Researcher: A lone glutamate sits on a strand at the binding site, among mostly hydrophobic and basic residues. The target is UPF0102 protein SAMN04489806_3267 from Actinomycetes, and the binder is a nanobody.

Target sequence: MQASTSTREFGARGEQLAADYLTGSGYEIVERNWRCPHGEIDIIARRGDTVVFVEVKTRSGIGFGHPFEAVTRDKVRRLRRLVGAWCAQTAPRPRRMRIDVIGILWPPDGEPALEHLKQVG

Starting nanobody: DVQLVESGGGLVQAGGSLRLSCAASGFLSGLSYTYWGRQAPGKGREWVSGIWHGGGNTAYAKSVKGRFTISRDNAKNTLYLQMNNLKPEDTALYYCARIDFLLNFGEYWGQGTQVTVSS

Predicted complex (target, then binder):
């Protein structure tokens, strides 16, 4: 079952906000929504000699009583595998690499609140 | 295994103040968002204010901006809501809730603490 259209649109809004934040913070966006058979990387960015692989997570904060699916250690391992796959397709290999997560809390009637956690995992 | 326990609610006259506390236990990642919500009788859930563990932006619902102040003590794993100039419309069951964006163990919430503002 595919996610609802509004859910995908909401996620896309969050991803765009993250991309704008990164650009405004001096990052160059290398690629968005990079895919391979094993999954997808939301944003690939660069600052100096460091390539940063960014996972974007967006929530509305009005889901009282609705559990979210857990993100397991397997998800983190899968993201690292995706980074390896990207490196294998891309030459030259970056001098430094980092995995970041951007969280966005975006209430229906409020301003978004963004937090950028660098070097996760 | 995150547990959230609210306290500090009660009965207060309009114009008065209350300070709510939300003590959290369990694992906390560096990308956690904790917030206050409320639900008045016969009304839907309303997000009130929230804050990132890592010190990102705070935000407030229009109905409470300028009167409520959110803060946190990360060492005590505790979230606070200072409520000033209370109005009868602020009467509600106030909940704290936590979303962990890194581990995504779902949204956790407490039992709530009742705030009743008399006119």
């Amino acid at each position: 079952m595919q996610a609802s259209t509004s859910t995908r649109e909401f996620g896309a809004r969050g991803e765009q906000l993250a991309a704008d934040y990164l650009t405004g913070s001096g990052y160059e966006i290398v690629e968005r929504n990079w895919r391979c058979p094993h999954g997808e990387i939301d944003i690939i960015a660069r600052r100096g000699d460091t390539v940063v692989f960014v996972e974007v997570k967006t929530r509305s904060g009005i889901g009282f009583g609705h559990p979210f699916e857990a993100v397991t250690r397997d998800k983190v391992r899968r993201l690292r595998r995706l980074v390896g796959a990207w490196c294998a397709q891309t030459a030259p290999r970056p001098r430094r690499m980092r995995i970041d997560v951007i969280g966005i809390l975006w209430p229906p009637d409020g301003e978004p609140a963004l937090e950028h956690l660098k070097q996760v995992g | 295994d995150v547990q959230l326990v609210e306290s500090g609610g009660g009965l207060v006259q309009a114009g008065g103040s209350l300070r709510l506390s939300c003590a959290a236990s369990g694992f906390l990642s560096g990308l956690s968002y904790t917030y206050w919500g409320r639900q008045a009788p016969g009304k839907g859930r309303e997000w009130v204010s929230g804050i990132w563990h890592g010190g990102g932006n705070t935000a407030y619902a229009k109905s409470v901006k300028g009167r409520f102040t959110i803060s946190r003590d990360n060492a005590k794993n505790t979230l606070y809501l200072q409520m000033n100039n209370l109005k009868p419309e602020d009467t509600a069951l106030y909940y704290c809730a936590r979303i962990d964006f890194l581990l995504n163990f779902g949204e956790y919430w407490g039992q709530g603490t009742q705030v009743t503002v008399s006119s």

How do they meet?

Modeller: The nanobody lays its three binding loops, CDR1 to CDR3, and part of its framework against the target's strands and neighbouring loops. All structures and outcomes here are computed predictions, with nothing measured in a lab. Numbering runs sequentially along each chain and follows no antibody scheme. Each trial modifies the current lead, initially the starting nanobody.

Researcher: In CDR1, Gly30 grazes target Leu117, while Tyr35 rests on target Gly61 and hydrogen-bonds to its backbone. Would you expect Gly30→Asp with Tyr35→Arg to help engagement?

Modeller: No, they are predicted to hinder it. The variant has no reliable pose, so its contacts are unknown. Losing the tyrosine's fit against the target loop may matter, as may either new charge.

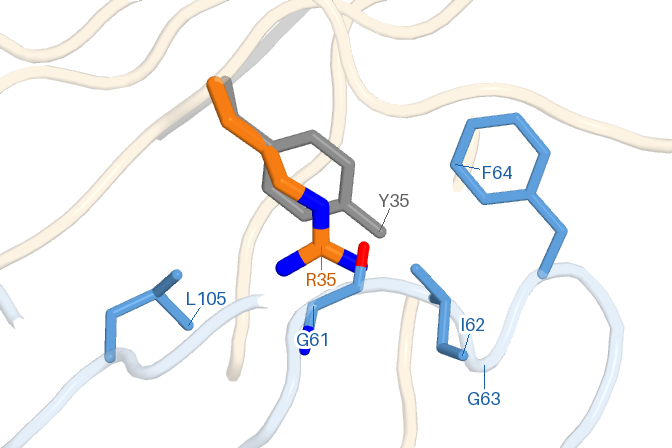
Tyr35→Arg near target Gly61, Ile62 and Phe64, with the old side chain gray, the new one orange and target residues blue. The close-ups each come from a single predicted structure, whose polar contacts are dashed; the text follows the consensus of the predictions, so the two can differ.

Researcher: Say we engineer in Gly30→Met and Tyr35→Met, plus Gly106→Trp where CDR3 brushes target Phe68. Gain, loss or no real change?

Modeller: A predicted loss, with no dependable placement. Methionine cannot reproduce tyrosine's hydroxyl bond, and tryptophan may need more room than the glycine leaves.

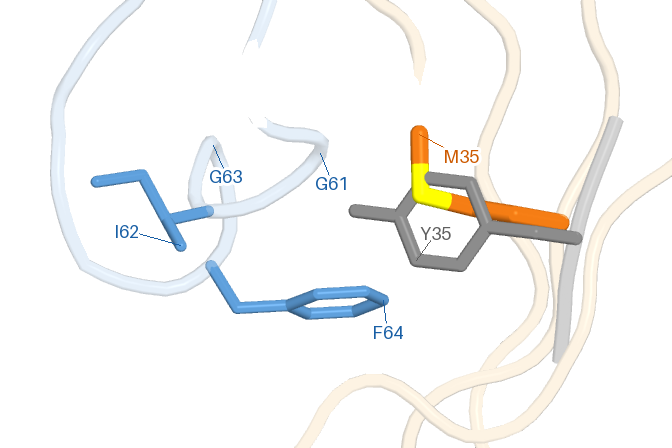
Tyr35→Met beside the target loop from Gly61 to Phe64.

Researcher: Binder Ile99 lies against target Arg59. What happens to binding with Ile99→Arg and, near target Phe68, Gly106→Leu?

Modeller: It is expected to go down. The docking is uncertain, but bringing one arginine up to another could replace nonpolar packing with charge repulsion. The leucine may also contribute.

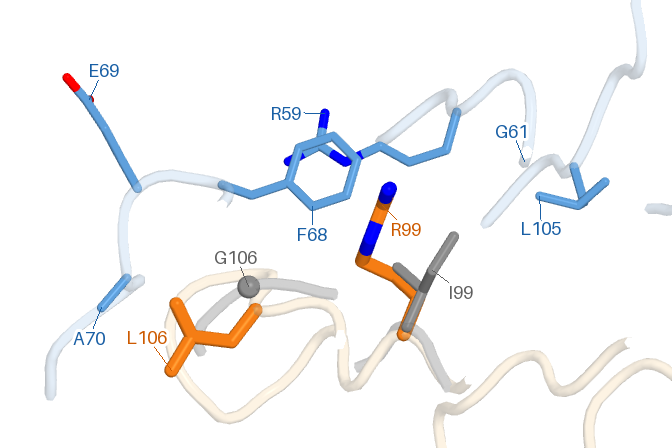
Ile99→Arg and Gly106→Leu with target Arg59, Phe68 and Ala70.

Researcher: In CDR2, Gly54 and Gly55 skim target Glu115. In CDR3, Phe101 sits against target Lys57, Arg59, Gly103 and Ile104. What's the verdict on Gly54→Ala, Gly55→Asn and Phe101→Glu?

Modeller: Unfavorable: weaker predicted binding, and no clear pose. Glutamate might seem suited to lysine and arginine, but their long carbon stems also offer a surface for a ring. Losing that packing is plausible as a cause, though the CDR2 substitutions cannot be excluded.

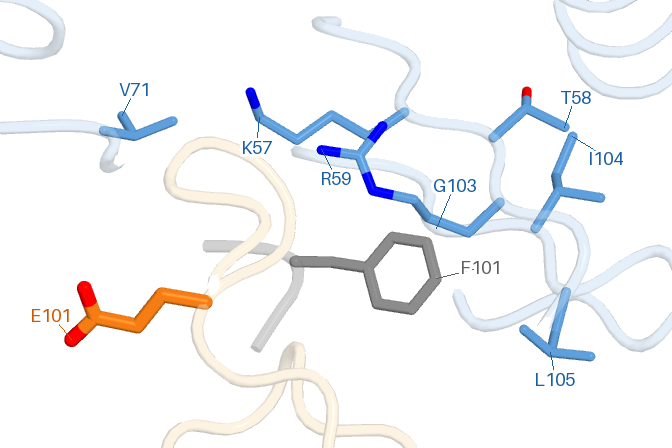
Phe101→Glu among target Lys57, Arg59, Gly103 and Ile104.

Researcher: Binder Leu103 lightly touches target Ala70, Val71 and Thr72, much as binder Gly30 does target Leu117. Is the variant with Gly30→Arg and Leu103→Ala worse than the current lead?

Modeller: No, it is predicted to bind better, and both substitutions carry forward. Arg30 lies along target Leu117 and hydrogen-bonds to the backbones of Lys118 and Gln119, while Ala103 only grazes target Thr72. Arginine's nonpolar stem and hydrogen-donating tip seem suited to this spot, although neither substitution is tested alone. Elsewhere, binder Gly54 gains a backbone hydrogen bond to target Glu115, and binder Asn57 reaches target Pro112 and Ala113. Binder Tyr35 loses its packing against target Gly61.

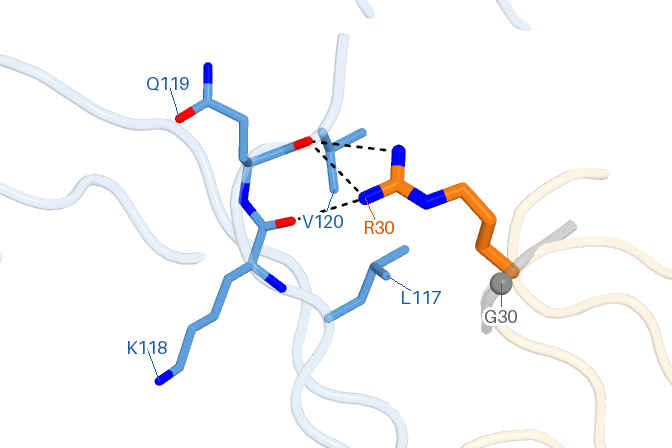
Gly30→Arg beside target Leu117, Lys118 and Gln119.

Researcher: In this lead, binder Glu107 forms a salt bridge with target Arg59, Asp100 has no steady partner, and Gly55 skims target Glu115. Would you expect Gly55→Tyr, Asp100→Thr and Glu107→Pro to help?

Modeller: No, modelled engagement is far poorer, without a trustworthy pose. Proline removes the charge needed for the salt bridge and restricts the backbone, which could distort CDR3. The other substitutions may add to the cost.

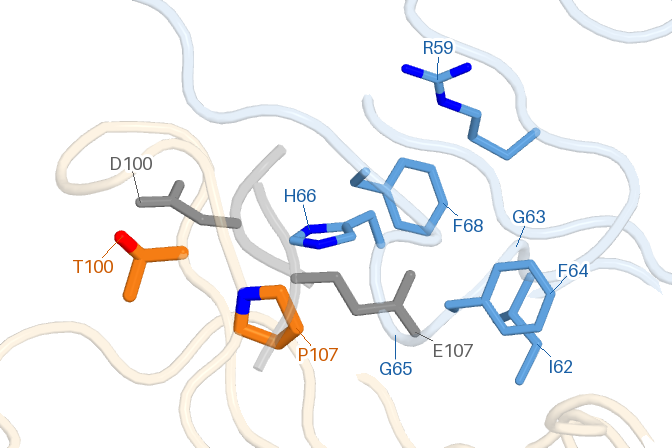
Glu107→Pro and Asp100→Thr with target Arg59, Phe64 and Phe68.

Researcher: Binder Tyr33 leans on target Leu105, Tyr35 now on target Ile62, and Ile99 on target Arg59. Say we introduce Tyr33→Asp, Tyr35→Phe and Ile99→Leu. Gain, loss or neither?

Modeller: A large predicted loss, leaving the contacts unresolved. Putting aspartate against a leucine is the harshest change chemically, but the missing hydroxyl at 35 or altered branching at 99 could matter too.

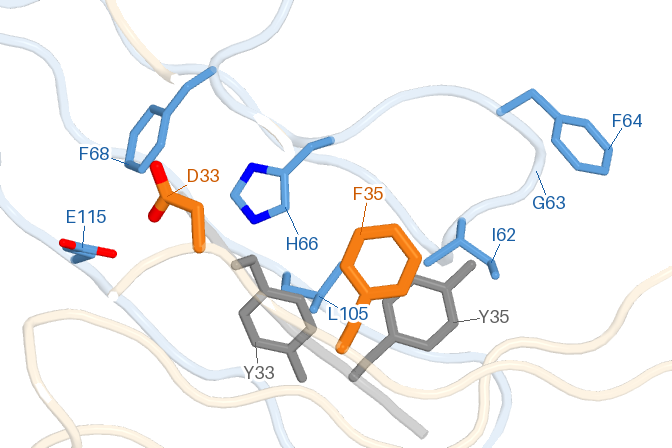
Tyr33→Asp and Tyr35→Phe near target Ile62, Phe68 and Leu105.

Researcher: Binder Phe101 and Phe105 both press against target Lys57 and Arg59. Phe101 also meets target Gly103 and Ile104, and its backbone bonds to Lys57. What happens with Phe101→Tyr and Phe105→Gly?

Modeller: Predicted binding goes up sharply, and both join the current lead. Tyr101 keeps most of the ring's packing, hydrogen-bonds to the backbone of target Ile104, and pairs backbone to backbone with target Val71. Gly105 just brushes target Phe68 and Ala70. Binder Tyr35 and Trp47 gain packing against target Gly61, while binder Trp52 loses a hydrogen bond to target Ala113. The new hydroxyl may anchor the ring while glycine lets the loop settle, but the credit belongs to the pair.

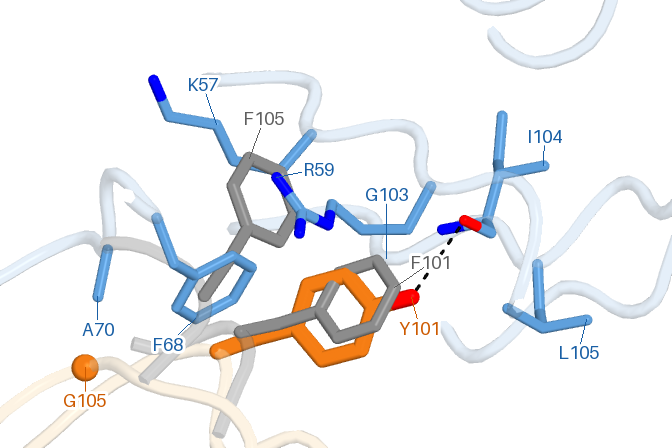
Phe101→Tyr and Phe105→Gly with target Lys57, Arg59, Phe68 and Ile104.

Researcher: Binder Tyr35 again rests on target Gly61 and bonds to its backbone, and binder Gly56 just reaches target Glu115. What's the verdict on Tyr35→Asn with Gly56→Arg?

Modeller: Unfavorable: much weaker computed binding, with no settled pose. Asparagine may be too short to stand in for tyrosine, and arginine could crowd CDR2 despite the nearby negative charge.

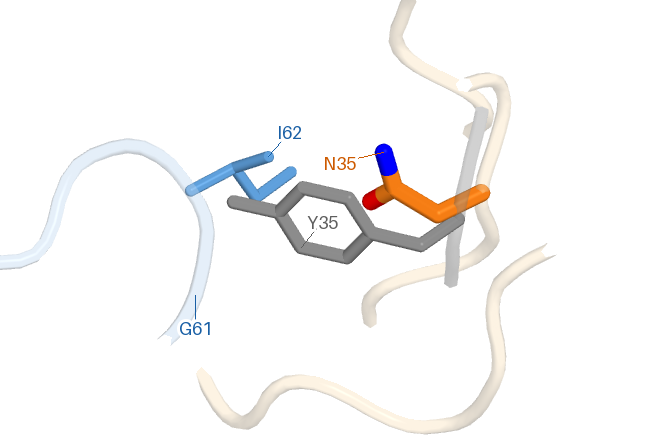
Tyr35→Asn beside target Gly61 and Ile62.

Researcher: Binder Asp100 now grazes target Phe68 and Ala70, Tyr101 bonds to target Val71 and Ile104, and Leu102 contacts target Leu117. Is a variant with Asp100→Ser, Tyr101→Asp and Leu102→Asp worse than the current lead?

Modeller: Yes, far worse in the prediction, and it cannot be placed reliably. Two carboxylates replace side chains that cover largely nonpolar surface, where shedding their water would probably be costly.

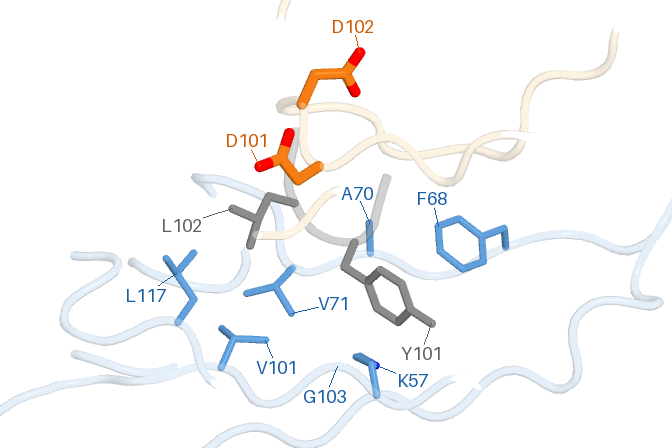
Tyr101→Asp and Leu102→Asp with target Lys57, Val71, Val101 and Leu117.

Researcher: Would you expect Tyr33→His with Leu102→Asp to help? The old side chains meet target Leu105 and Leu117, respectively.

Modeller: No, they are predicted to hinder engagement severely. No firm pose emerges. Both put a more polar group beside a target leucine, which suggests that these hydrophobic contacts matter even with binder Tyr101 intact.

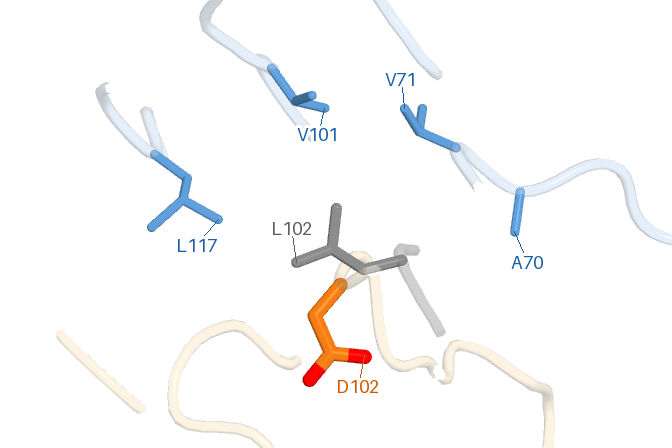
Leu102→Asp near target Val71, Val101 and Leu117.

Researcher: Say we make Tyr101→Met, replacing the ring against target Lys57, Arg59 and Gly103, and Gly105→Asn, beside target Phe68 and Ala70. Gain, loss or no real change?

Modeller: A large computed loss. Met101 keeps the contact with target Lys57 and the backbone pairing with Val71, but loses Arg59, Gly103 and the bond to Ile104. Asn105 finds no steady partner, and binder Trp47 and Trp52 rearrange their contacts. A flexible hydrophobic chain seems a poor replacement for a hydroxyl-tipped ring, though losing glycine could also hurt.

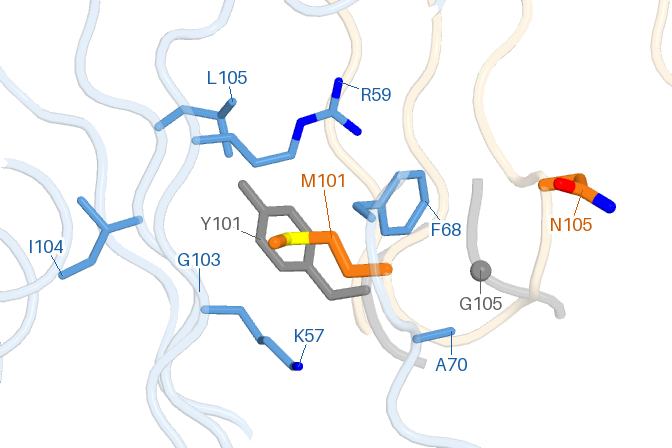
Tyr101→Met and Gly105→Asn with target Lys57, Arg59, Phe68 and Ile104.

Researcher: What happens with Gly55→His and Gly105→Ile? The first glycine skims target Glu115, the second target Phe68 and Ala70.

Modeller: Binding is expected to fall steeply. Yet His55 lies against target Glu115 and hydrogen-bonds to it through both backbone and side chain. Ile105 makes no lasting contact, and binder Arg30 loses its bond to target Lys118. These contacts hardly explain so large a drop. Perhaps CDR3 needs a backbone shape at 105 that glycine adopts more easily.

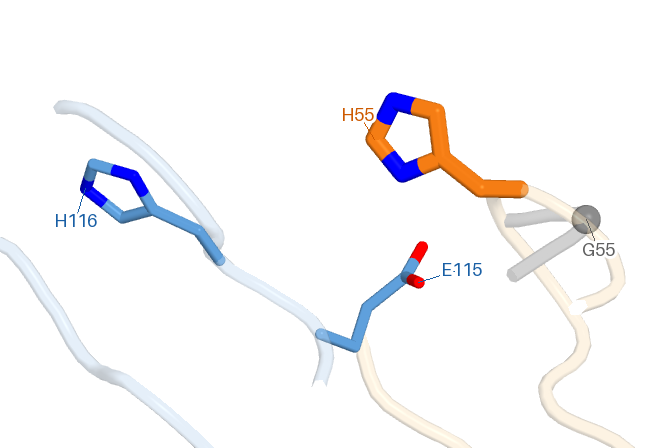
Gly55→His beside target Glu115 and His116.

Researcher: Binder Leu31 nestles against target Val101, Glu115 and Leu117, and the backbone of binder Gly54 bonds to that glutamate. What's the verdict on Leu31→Ile with Gly54→Arg?

Modeller: Unfavorable: far weaker predicted binding, with the placement uncertain. Isoleucine branches closer to the backbone and may fit this patch poorly, or arginine may disturb the CDR2 shape that presents the hydrogen bond.

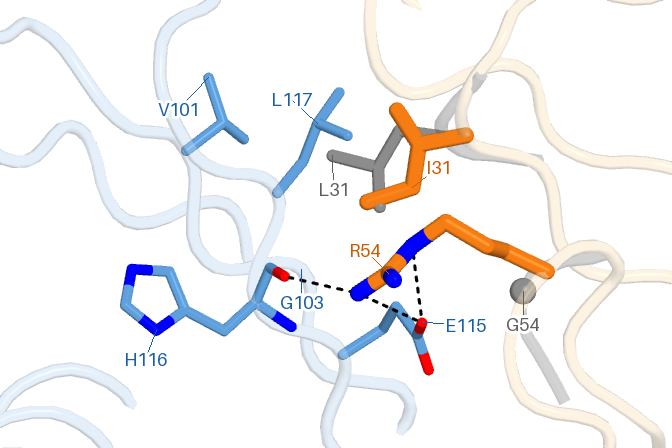
Leu31→Ile and Gly54→Arg with target Val101, Glu115 and Leu117.

Researcher: Binder Trp52 spans target Gly103, Ile104 and Ala113 through Glu115, while binder Tyr101 covers target Lys57, Arg59 and Gly103. Is the variant with Trp52→Lys and Tyr101→Ser worse than the current lead?

Modeller: Yes, it is modelled as far worse, and the pose shifts. Lys52 scarcely reaches target Leu114, and Ser101 bonds to target Glu115 instead. Binder Leu102 finds new partners, while Arg30 and Leu31 lose contacts. The two rings probably help seat the nanobody, since a glycine in a target strand leaves room for broad, flat side chains.

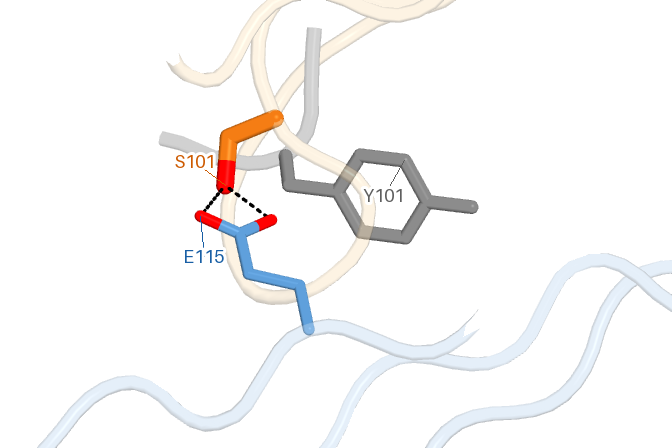
Tyr101→Ser with target Glu115.

Researcher: Binder Leu31 sits on the patch around target Val101, Tyr33 on target Leu105, and Gly106 at the edge of target Phe68. Would you expect Leu31→Asp, Tyr33→Trp and Gly106→Leu to help?

Modeller: No, predicted engagement is much poorer, with no convincing pose. Aspartate would bring a charge onto a nonpolar patch next to target Glu115, and the two larger side chains may add crowding.

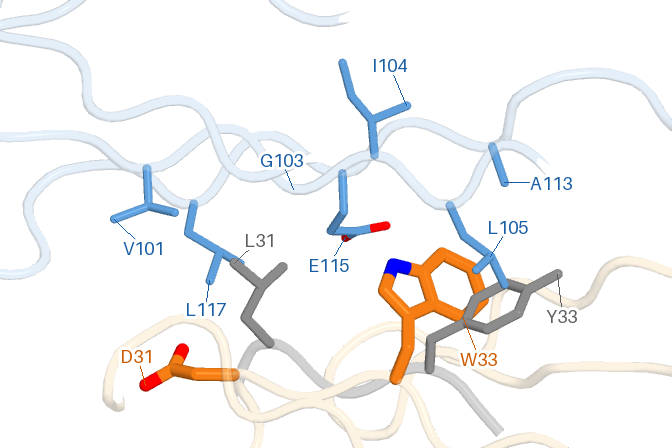
Tyr33→Trp and Leu31→Asp with target Val101, Leu105, Glu115 and Leu117.

Researcher: Binder Leu28 has no steady contact, Gly55 skims target Glu115, and Leu102 rests on target Leu117. Say we engineer in Leu28→Ile, Gly55→Ser and Leu102→Val. Gain, loss or neither?

Modeller: A predicted gain, and all three are kept. Ser55 hydrogen-bonds to target Glu115 through backbone and side chain, Val102 meets target Val101 as well as Leu117, and Ile28 still lacks a partner. Binder Ala103 gains a backbone pairing with target Val71, although binder Trp47, Trp52 and Tyr101 each give up some packing. A small hydrogen-bond donor and a compact hydrophobe may fit more snugly, but their shares cannot be separated.

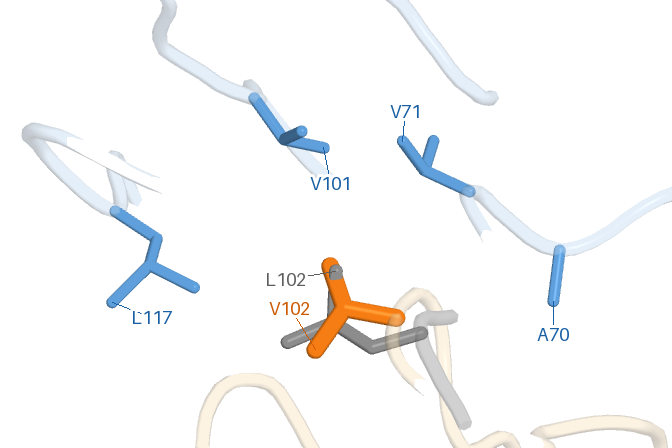
Leu102→Val among target Ala70, Val71, Val101 and Leu117.

Researcher: Which design ranks highest overall?

Modeller: The one carrying Leu28→Ile, Gly30→Arg, Gly55→Ser, Phe101→Tyr, Leu102→Val, Leu103→Ala and Phe105→Gly. It is predicted to bind far better than the start, and its interface is modelled with confidence.

Its sequence: DVQLVESGGGLVQAGGSLRLSCAASGFISRLSYTYWGRQAPGKGREWVSGIWHGSGNTAYAKSVKGRFTISRDNAKNTLYLQMNNLKPEDTALYYCARIDYVANGGEYWGQGTQVTVSS

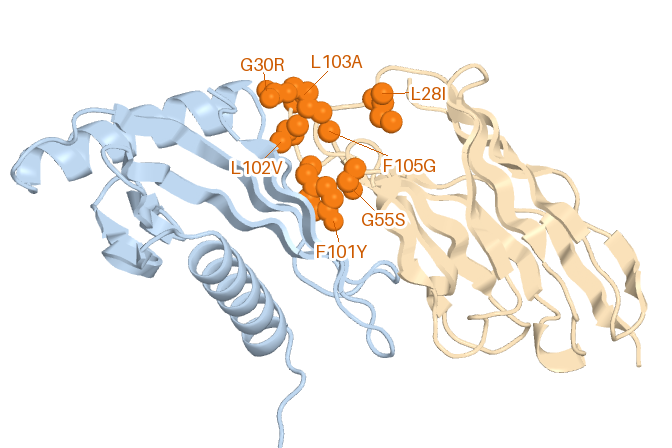
The whole final complex, with the target pale blue, the binder pale orange and side chains that differ from the start as orange spheres.

Researcher: So what does this target want from a binder?

Modeller: The predictions favor aromatic and aliphatic cover over its strands, secured by hydrogen bonds to its backbone. At the centre, binder Trp52 and Tyr101 lie over target Gly103, with the tyrosine bonded to target Ile104 and the CDR3 backbone paired with target Val71. Binder Leu31 and Val102 cover target Val101 and Leu117, binder Tyr33 and Trp47 cover target Leu105, and binder Tyr35 holds target Gly61.

Around that core, they favor binder Arg30 reaching the backbone of target Gln119, Ser55 bonding to target Glu115, and Ile99 and Glu107 meeting target Arg59 through packing and a salt bridge. Binder positions 103 and 105 are small in the favored designs.

They disfavor variants that put acidic residues at binder positions 31, 33, 101 or 102, replace Tyr35, remove the central rings, or enlarge Gly105 or Gly106. Extra hydrogen bonds or a nearby opposite charge do not by themselves ensure a predicted gain. Because every trial combines substitutions, each preference at a single position remains an inference.